# Designing a Minibinder for a DinB Family Protein

The target is a DinB family protein from Actinomycetes, or possibly one domain of it: MSTDLDLAVALLRATPTHENRPEAQLRGWASIALAYGDELAAAPDDEDVRIVERDGGVRDGELLLAEYRRATVTLYRDALARMEKLAARRGWPVTSDGLRKAAVAHELAHHRLDVRELNRRLGHTAARLGPFRLRGHVAGADEIVAHRFAHHRSGLGVSPLRLTAALAEGNR

The starting design is a 77-residue minibinder: MRYKMKINVPFDEEMQKIFEKYFKNGLSEESIEKFGFELGEYLYKRGLTNATVYVYIYEELPSGKWVFADMLEIEIQ

Predicted complex (target, then binder):
């Protein structure tokens, strides 16, 4: 059974820009992103958001579980129901309430995430030329942080990283 | 175009042209690096020195939702 670290590495490998990166490098970045997610989850949550539910998350080429806009998280109950069915087929203990909490938390993590702080922790320097120095973001690391945060805040019976990996397998 | 950027300096048409030049066919390590150096050079020639430019790149999903895809920090000495 894959660990969350293994699943996070797989997420990075599947993300454009990492095609030729050594696995040890991806593992280092994934570990830091998971730890940052742990740290964010430990911090007090004082942001109020409105939660609304609607249909329309099942779309061509996409399963949209939630989205954040103007202090409102929209949950897509049709998409969430499909994710619940996926978890049930795998025998995973995922409740409807737990999945909703995870989806809300995932969106909130993206809103709260300080990408510049994440970049600083990851330490990725892309290139230098003359008076210019480029520091890149590690694409996909923000998703790892968000999934880890969502797991902590929801108490979901299975890691969101595992759910996401299972969804990607089923859509192939 | 499938990508857009947010940047922490006044935006102009030349910056948009540079962005489109490198990202019309997708994101890659090479395209981001070349974009960063060309944009940095453009801003430097316009007088920006001793500054850090932050570029946030968003991708449009089939749903029409814009999601954060990548970012770049350009340090100009």
């Amino acid at each position: 059974m894959s660990t969350d670290l293994d699943l996070a590495v797989a997420l990075l490998r599947a993300t454009p820009t990492h095609e030729n990166r050594p696995e040890a490098q991806l593992r280092g970045w994934a570990s830091i992103a998971l730890a940052y997610g742990d740290e964010l989850a430990a911090a007090p949550d004082d942001e109020d958001v409105r939660i609304v539910e609607r249909d329309g998350g099942v779309r061509d080429g996409e399963l949209l579980l939630a989205e954040y806009r103007r202090a409102t998280v929209t949950l897509y109950r049709d998409a969430l129901a499909r994710m619940e069915k996926l978890a049930a087929r795998r025998g995973w203990p995922v409740t409807s309430d737990g999945l909703r909490k995870a989806a809300v938390a995932h969106e909130l993590a993206h809103h709260r995430l300080d990408v510049r702080e994440l970049n600083r922790r990851l330490g990725h320097t892309a290139a230098r030329l003359g008076p210019f120095r480029l520091r890149g973001h590690v694409a996909g690391a923000d998703e790892i942080v968000a999934h880890r945060f969502a797991h902590h805040r929801s108490g979901l019976g299975v890691s969101p990283l595992r759910l996401t990996a299972a969804l990607a397998e089923g859509n192939r | 175009m499938r990508y857009k950027m947010k940047i922490n300096v006044p935006f102009d048409e030349e910056m948009q042209k540079i962005f489109e030049k490198y990202f019309k066919n997708g994101l890659s390590e090479e395209s981001i690096e070349k974009f960063g150096f060309e944009l940095g050079e453009y801003l430097y020639k316009r007088g920006l020195t001793n500054a850090t430019v932050y570029v946030y790149i968003y991708e449009e999903l089939p749903s029409g939702k814009w999601v954060f895809a990548d970012m770049l920090e350009i340090e100009i000495q």

The binder's strand 3 pairs with the target's backbone from P131 to H137, while its helix 2 lies against target A127, L129, F132 and L134. The turn between binder strands 2 and 3 sits near target R59 and E62.

All structures and outcomes here are computed, not measured, and real binding may differ. Each variant carries one change to the binder and is compared with the template, the best design so far.

## The hydrophobic contacts

Problem: Binder F68, on strand 3, rests against target V115, H137 and D142. What does F68L do?

Solution: It is predicted to destabilize the complex, and the starting design remains the template. The model cannot place this variant reliably. Leucine probably fills less of the site than the broad, flat ring.

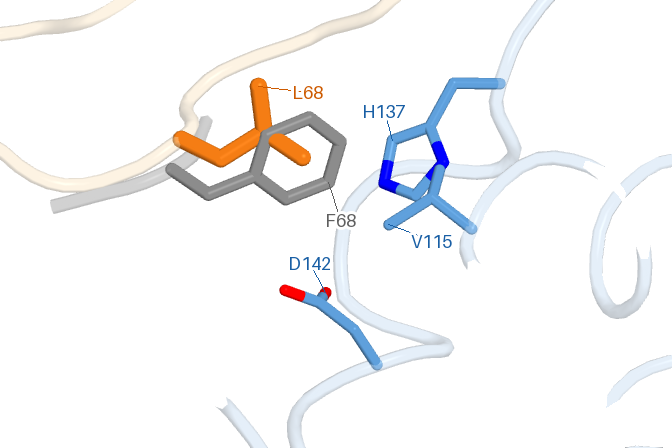
F68L beside target V115, H137 and D142, with the old side chain gray, the new one orange and target residues blue. These views use one predicted model apiece and draw its polar contacts as dashes; the text goes by what most predictions agree on, which may be fewer bonds.

Problem: On helix 2, binder F37 contacts target A127, R128, L129, F132 and L134. How does F37M fare?

Solution: Computed binding drops sharply, and the change is discarded. No dependable pose emerges. Methionine is hydrophobic too, so this patch may need the ring's shape and rigidity.

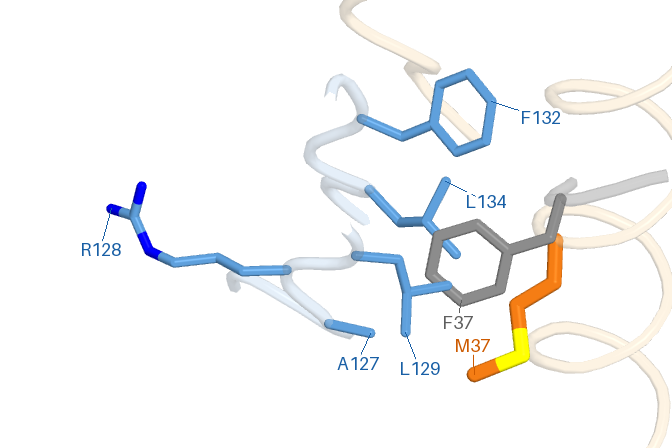
F37M with target A127, R128, L129, F132 and L134.

Problem: Binder M71 lies against target V115 and H137 and forms a backbone hydrogen bond with H137. What follows from M71E?

Solution: The variant scores far below the template and is dropped. Its position on the target is uncertain, but pressing a carboxylate against a valine would likely cost it water without supplying a partner.

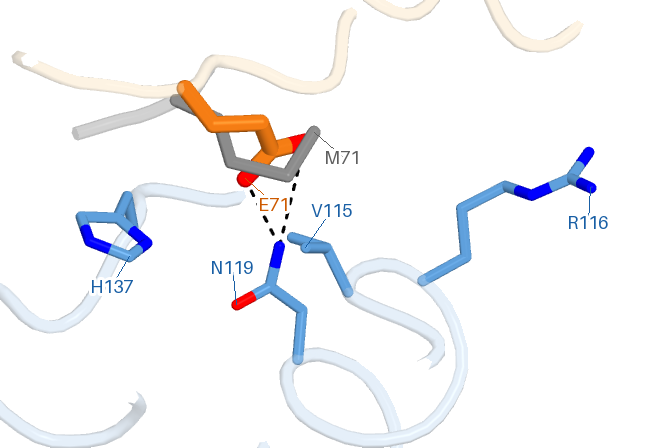
M71E near target V115, R116, N119 and H137.

## The region around the strand 2–3 turn

Problem: Binder L61, on strand 2, leans on target E62. What is the effect of L61I?

Solution: It underperforms in silico, so leucine stays. With no trustworthy pose the cause is unclear, though isoleucine's branch close to the backbone may fit poorly just before the turn.

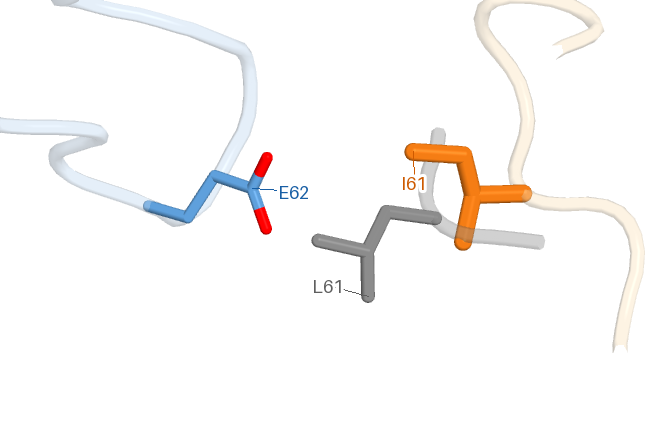
L61I next to target E62.

Problem: L61K puts a positive charge in place of the same leucine beside target E62. How does it compare?

Solution: Computed binding is about the same, and the template stands. The lysine only grazes E62 and forms no salt bridge. Leucine's contact seems dispensable, which suggests that isoleucine's difficulty is one of shape.

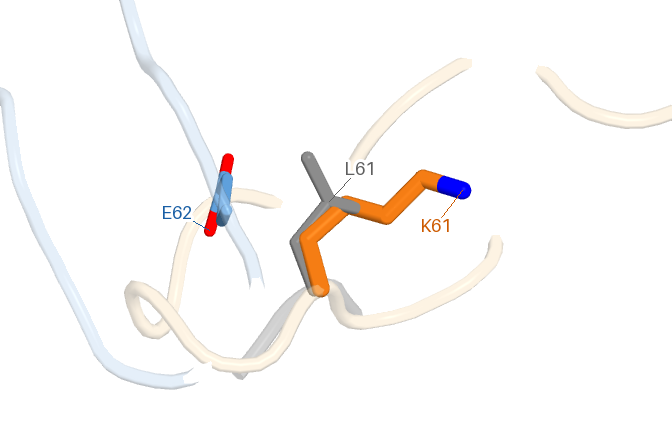
L61K next to target E62.

Problem: Binder K65, on strand 3, touches target E67. What happens with K65R?

Solution: The change is predicted to stabilize the complex greatly, and this variant becomes the template. R65 forms a salt bridge with target E62 and lies against target L64. These gains apparently outweigh both its nearness to positively charged target R59 and the loss of a backbone hydrogen bond between binder S63 and E62. Arginine's broad guanidinium group can pair with a carboxylate while presenting a flat face for packing.

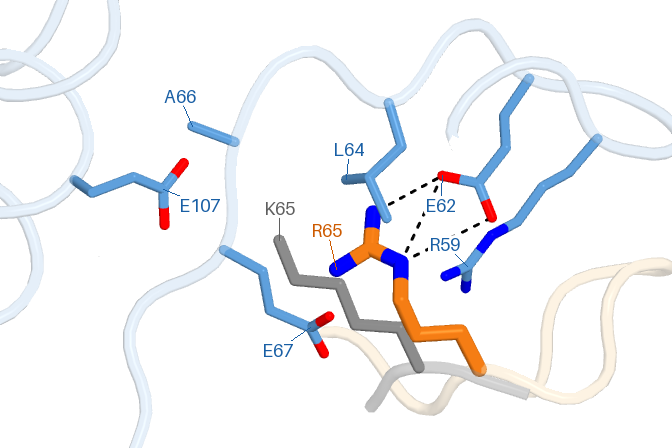
K65R among target residues including R59, E62, L64 and E67.

Problem: In the turn, binder S63 contacts target R59 and hydrogen-bonds to target E62. What does S63N bring?

Solution: It scores far below the template and is set aside. N63 makes no lasting contact with the target. Binder R65 also leaves target R59, E62 and L64, forming a salt bridge with target E67 instead. The small serine probably helps seat this whole corner.

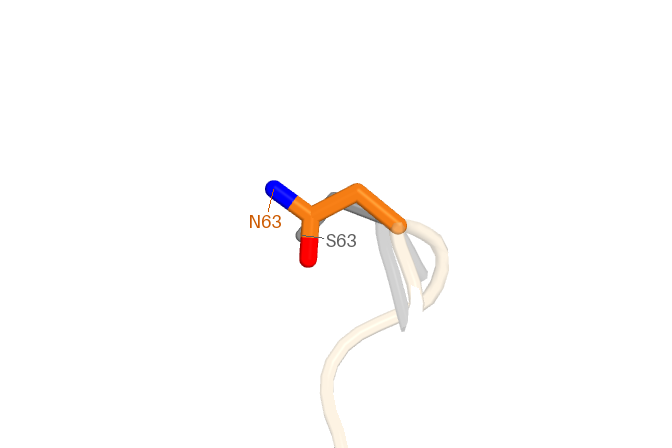
S63N, with the old binder laid onto the new pose and no target residue near enough to draw.

## Along strand 3 and helix 2

Problem: Binder E75 meets target R133 through a backbone hydrogen bond, packing and a salt bridge. What comes of E75Y?

Solution: The two designs score about level, so E75 stays. Tyrosine keeps the backbone bond and packing, and exchanges the salt bridge for a hydrogen bond to target R135. Either the exchange is even or the salt bridge contributes little.

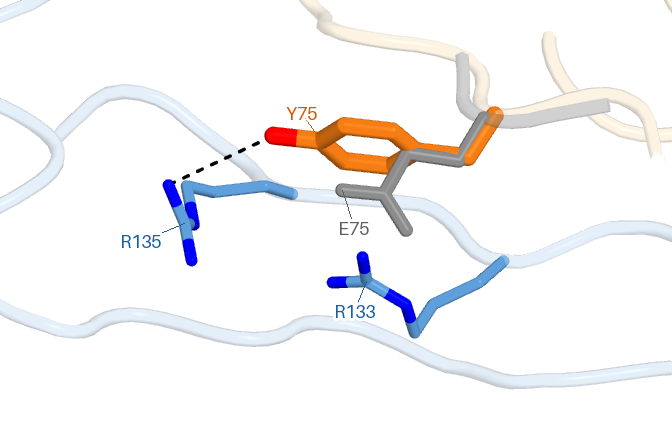
E75Y with target R133 and R135.

Problem: Binder E41, on helix 2, lies against target F132. How does E41Y perform?

Solution: Computed binding hardly moves, and the change is not kept. Y41 also contacts F132. An aromatic ring seems to offer no more here than glutamate's carbon chain.

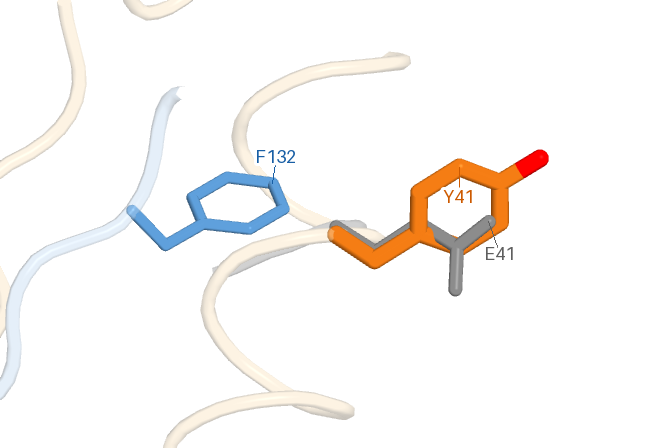
E41Y beside target F132.

Problem: Binder R65 pairs with target E62, touches target L64 and sits near target R59. What does reversing its charge with R65E do?

Solution: It is predicted to destabilize the complex severely, and arginine is retained. The model finds no convincing pose. Repulsion from target E62 and E67 plausibly outweighs any attraction to R59.

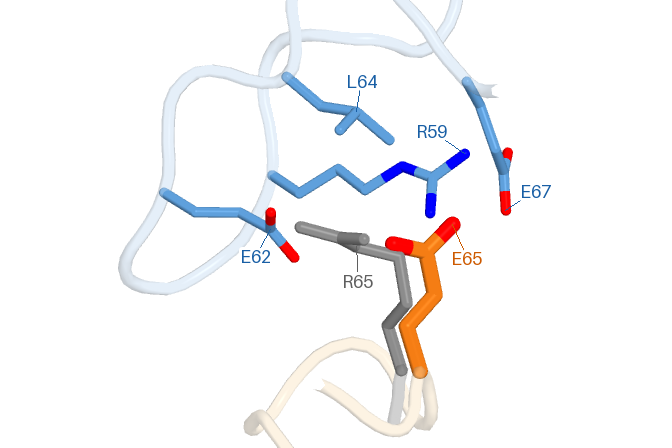
R65E laid onto the earlier design's pose, with target R59, E62, L64 and E67.

Problem: In the template, binder E73 hydrogen-bonds to target N119 and meets target R135 through backbone pairing and packing. How does E73M fare?

Solution: The variant underperforms badly in silico and is discarded. M73 keeps the R135 contacts but loses the bond to N119, while binder E75 gains packing and a salt bridge with R135. A polar, acidic group probably suits these surroundings better than methionine.

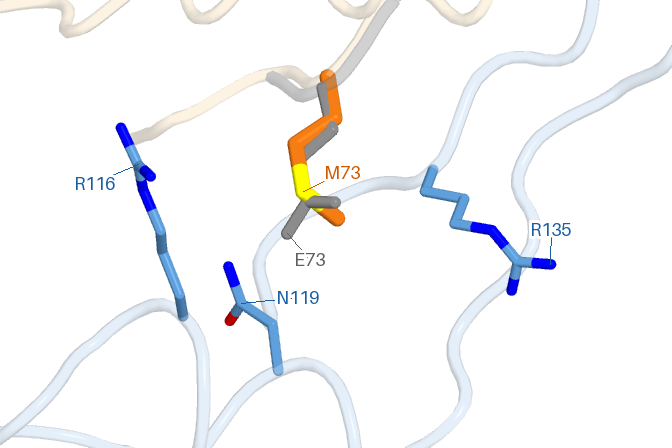
E73M with target R116, N119 and R135.

Problem: Binder G40, on helix 2, only just reaches target F132. What is the result of G40M?

Solution: Computed binding goes down, so the template is unchanged. M40 does pack against F132, but binder F37 loses target R128 and F132, and binder E41 loses F132 too. The long side chain seems to crowd its neighbors off the target.

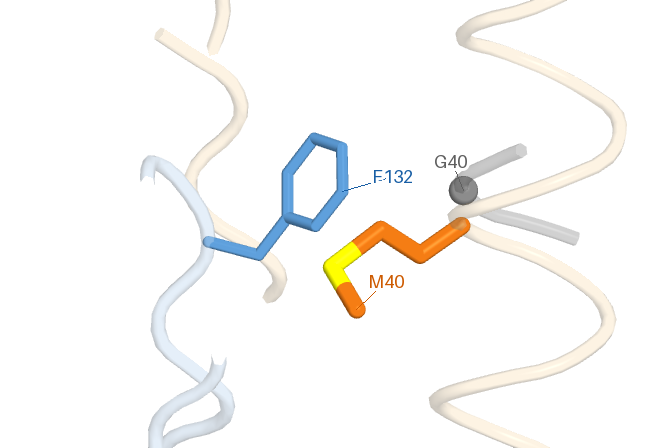
G40M beside target F132.

Problem: G40A adds a methyl group to the same glycine at the edge of target F132. How does it compare?

Solution: It outperforms the template in silico and takes its place, carrying K65R along. A40 contacts F132 without displacing its neighbors. Farther away, binder P62 gains contact with target G61, and binder S63 forms a backbone hydrogen bond with target D60. Alanine likely fills a small gap, and it also favors a helix more than glycine does.

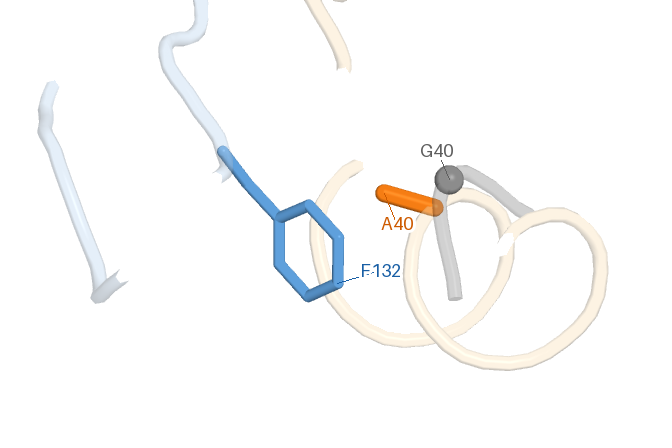
G40A beside target F132.

Problem: Binder L72, on strand 3, brushes target L134, R135 and G136. What does L72F do?

Solution: Computed binding falls steeply, and leucine stays. F72 and binder E33 both gain contact with L134, but binder E73 stops packing against R135 and binder P62 leaves target G61. The bulkier ring may push the paired strands out of their best fit.

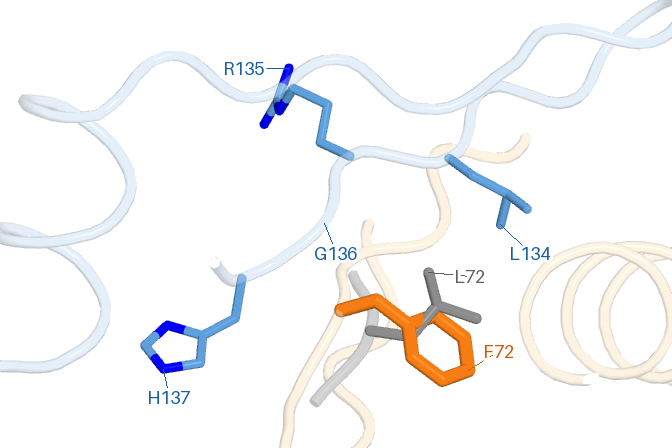
L72F with target L134, R135, G136 and H137.

## The rim and the hydrophobic patch

Problem: Binder D70 makes only light contact with target T17, H137 and A139. What follows from D70N?

Solution: The variant scores above the template and replaces it, keeping G40A and K65R. N70 brushes the same residues, so contacts do not explain the gain. Removing a charge with no evident partner may make this spot easier to shield from water.

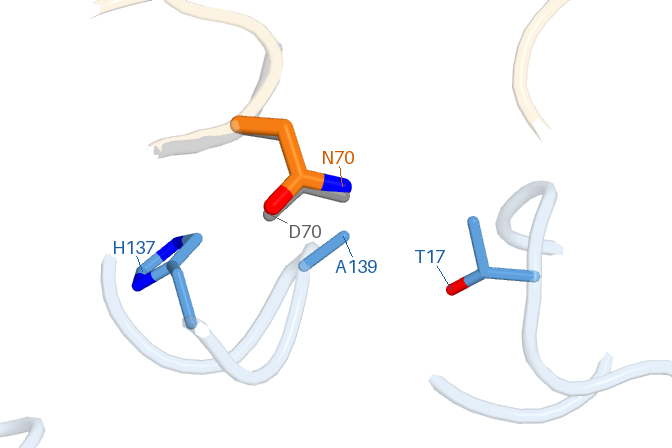
D70N near target T17, H137 and A139.

Problem: Binder S63 now touches target R59 and E62, hydrogen-bonds to E62 and pairs its backbone with target D60. What is the effect of S63H?

Solution: It is predicted to destabilize the complex markedly and is not kept. H63 touches and hydrogen-bonds to both R59 and E62, yet the backbone bond to D60 disappears, as does binder P62's contact with D60. As with asparagine, a larger side chain seems to unseat the turn.

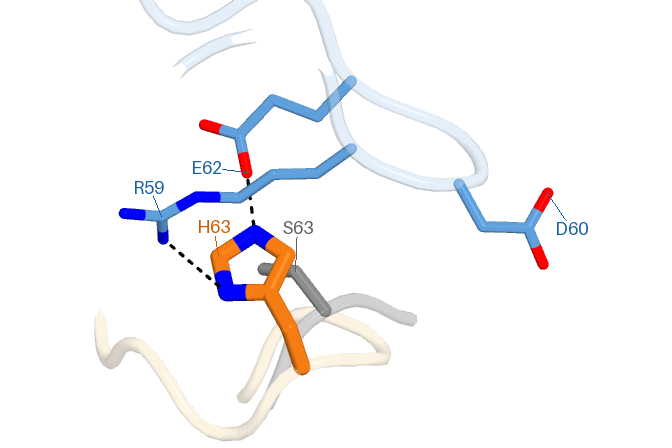
S63H with target R59, D60 and E62.

Problem: Binder S28, in a loop, skims target T17. How does S28T perform?

Solution: Computed binding is essentially unchanged, and serine stays. T28 is just as loosely in touch with T17, so the extra methyl probably finds nothing to fill.

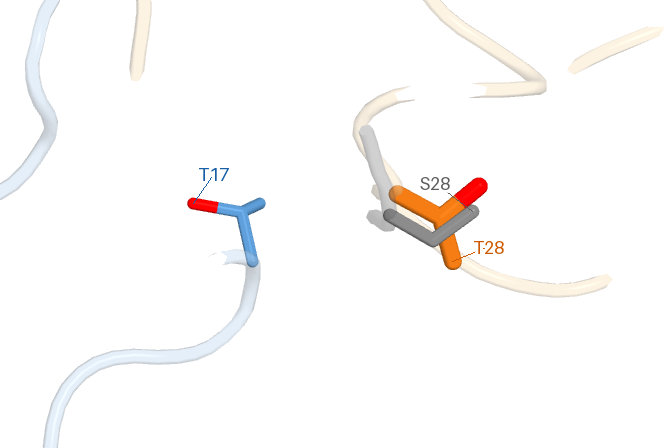
S28T near target T17.

Problem: Binder F37 still spans target A127, R128, L129, F132 and L134. What happens when F37G removes its side chain?

Solution: The variant scores below the template, and F37 remains. Glycine makes only faint contact with L129, F132 and L134, and binder Y44 loses target P131. Like methionine, it apparently cannot stand in for the ring. The drop is milder than for F37M, but the templates differ, so this does not rank the two replacements.

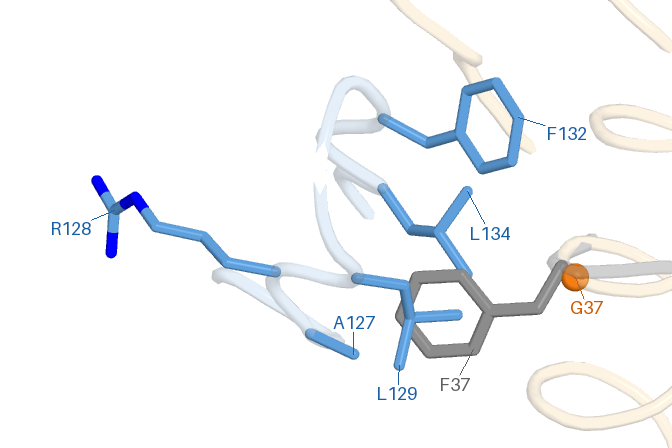
F37G with target A127, R128, L129, F132 and L134.

## The whole interface

The best design carries G40A, K65R and D70N. It far outperforms the starting design in silico, and its interface is predicted with confidence.

Its sequence is: MRYKMKINVPFDEEMQKIFEKYFKNGLSEESIEKFGFELAEYLYKRGLTNATVYVYIYEELPSGRWVFANMLEIEIQ

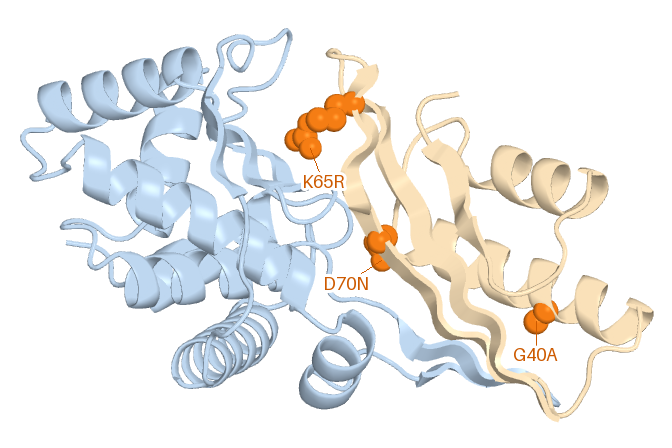
The final complex, with the target pale blue, the binder pale orange and the side chains that differ from the start as orange spheres.

## What this target wants from a binder

The predictions favor a strand that pairs with the target's backbone through binder positions 73, 75 and 77, with hydrophobic contacts alongside. Binder F37 covers the patch around target L129, F132 and L134, and alanine at binder 40 fits the small space by F132. Against target V115 and H137, the preferred binder residues are aromatic F68 and nonpolar M71.

On the polar side, the model favors arginine at binder 65 to reach target E62 and L64, and a compact serine at 63 to seat the turn. It prefers glutamate to methionine at binder 73 and neutral asparagine to aspartate at 70. Binder positions 28, 41 and 75 tolerate the replacements tried, and 61 accepts lysine.

The predictions argue against acidic residues at binder 65 or 71, losing the rings at 37 or 68, isoleucine at 61, and bulky additions at 40, 63 or 72, where a new contact can come at the expense of existing ones.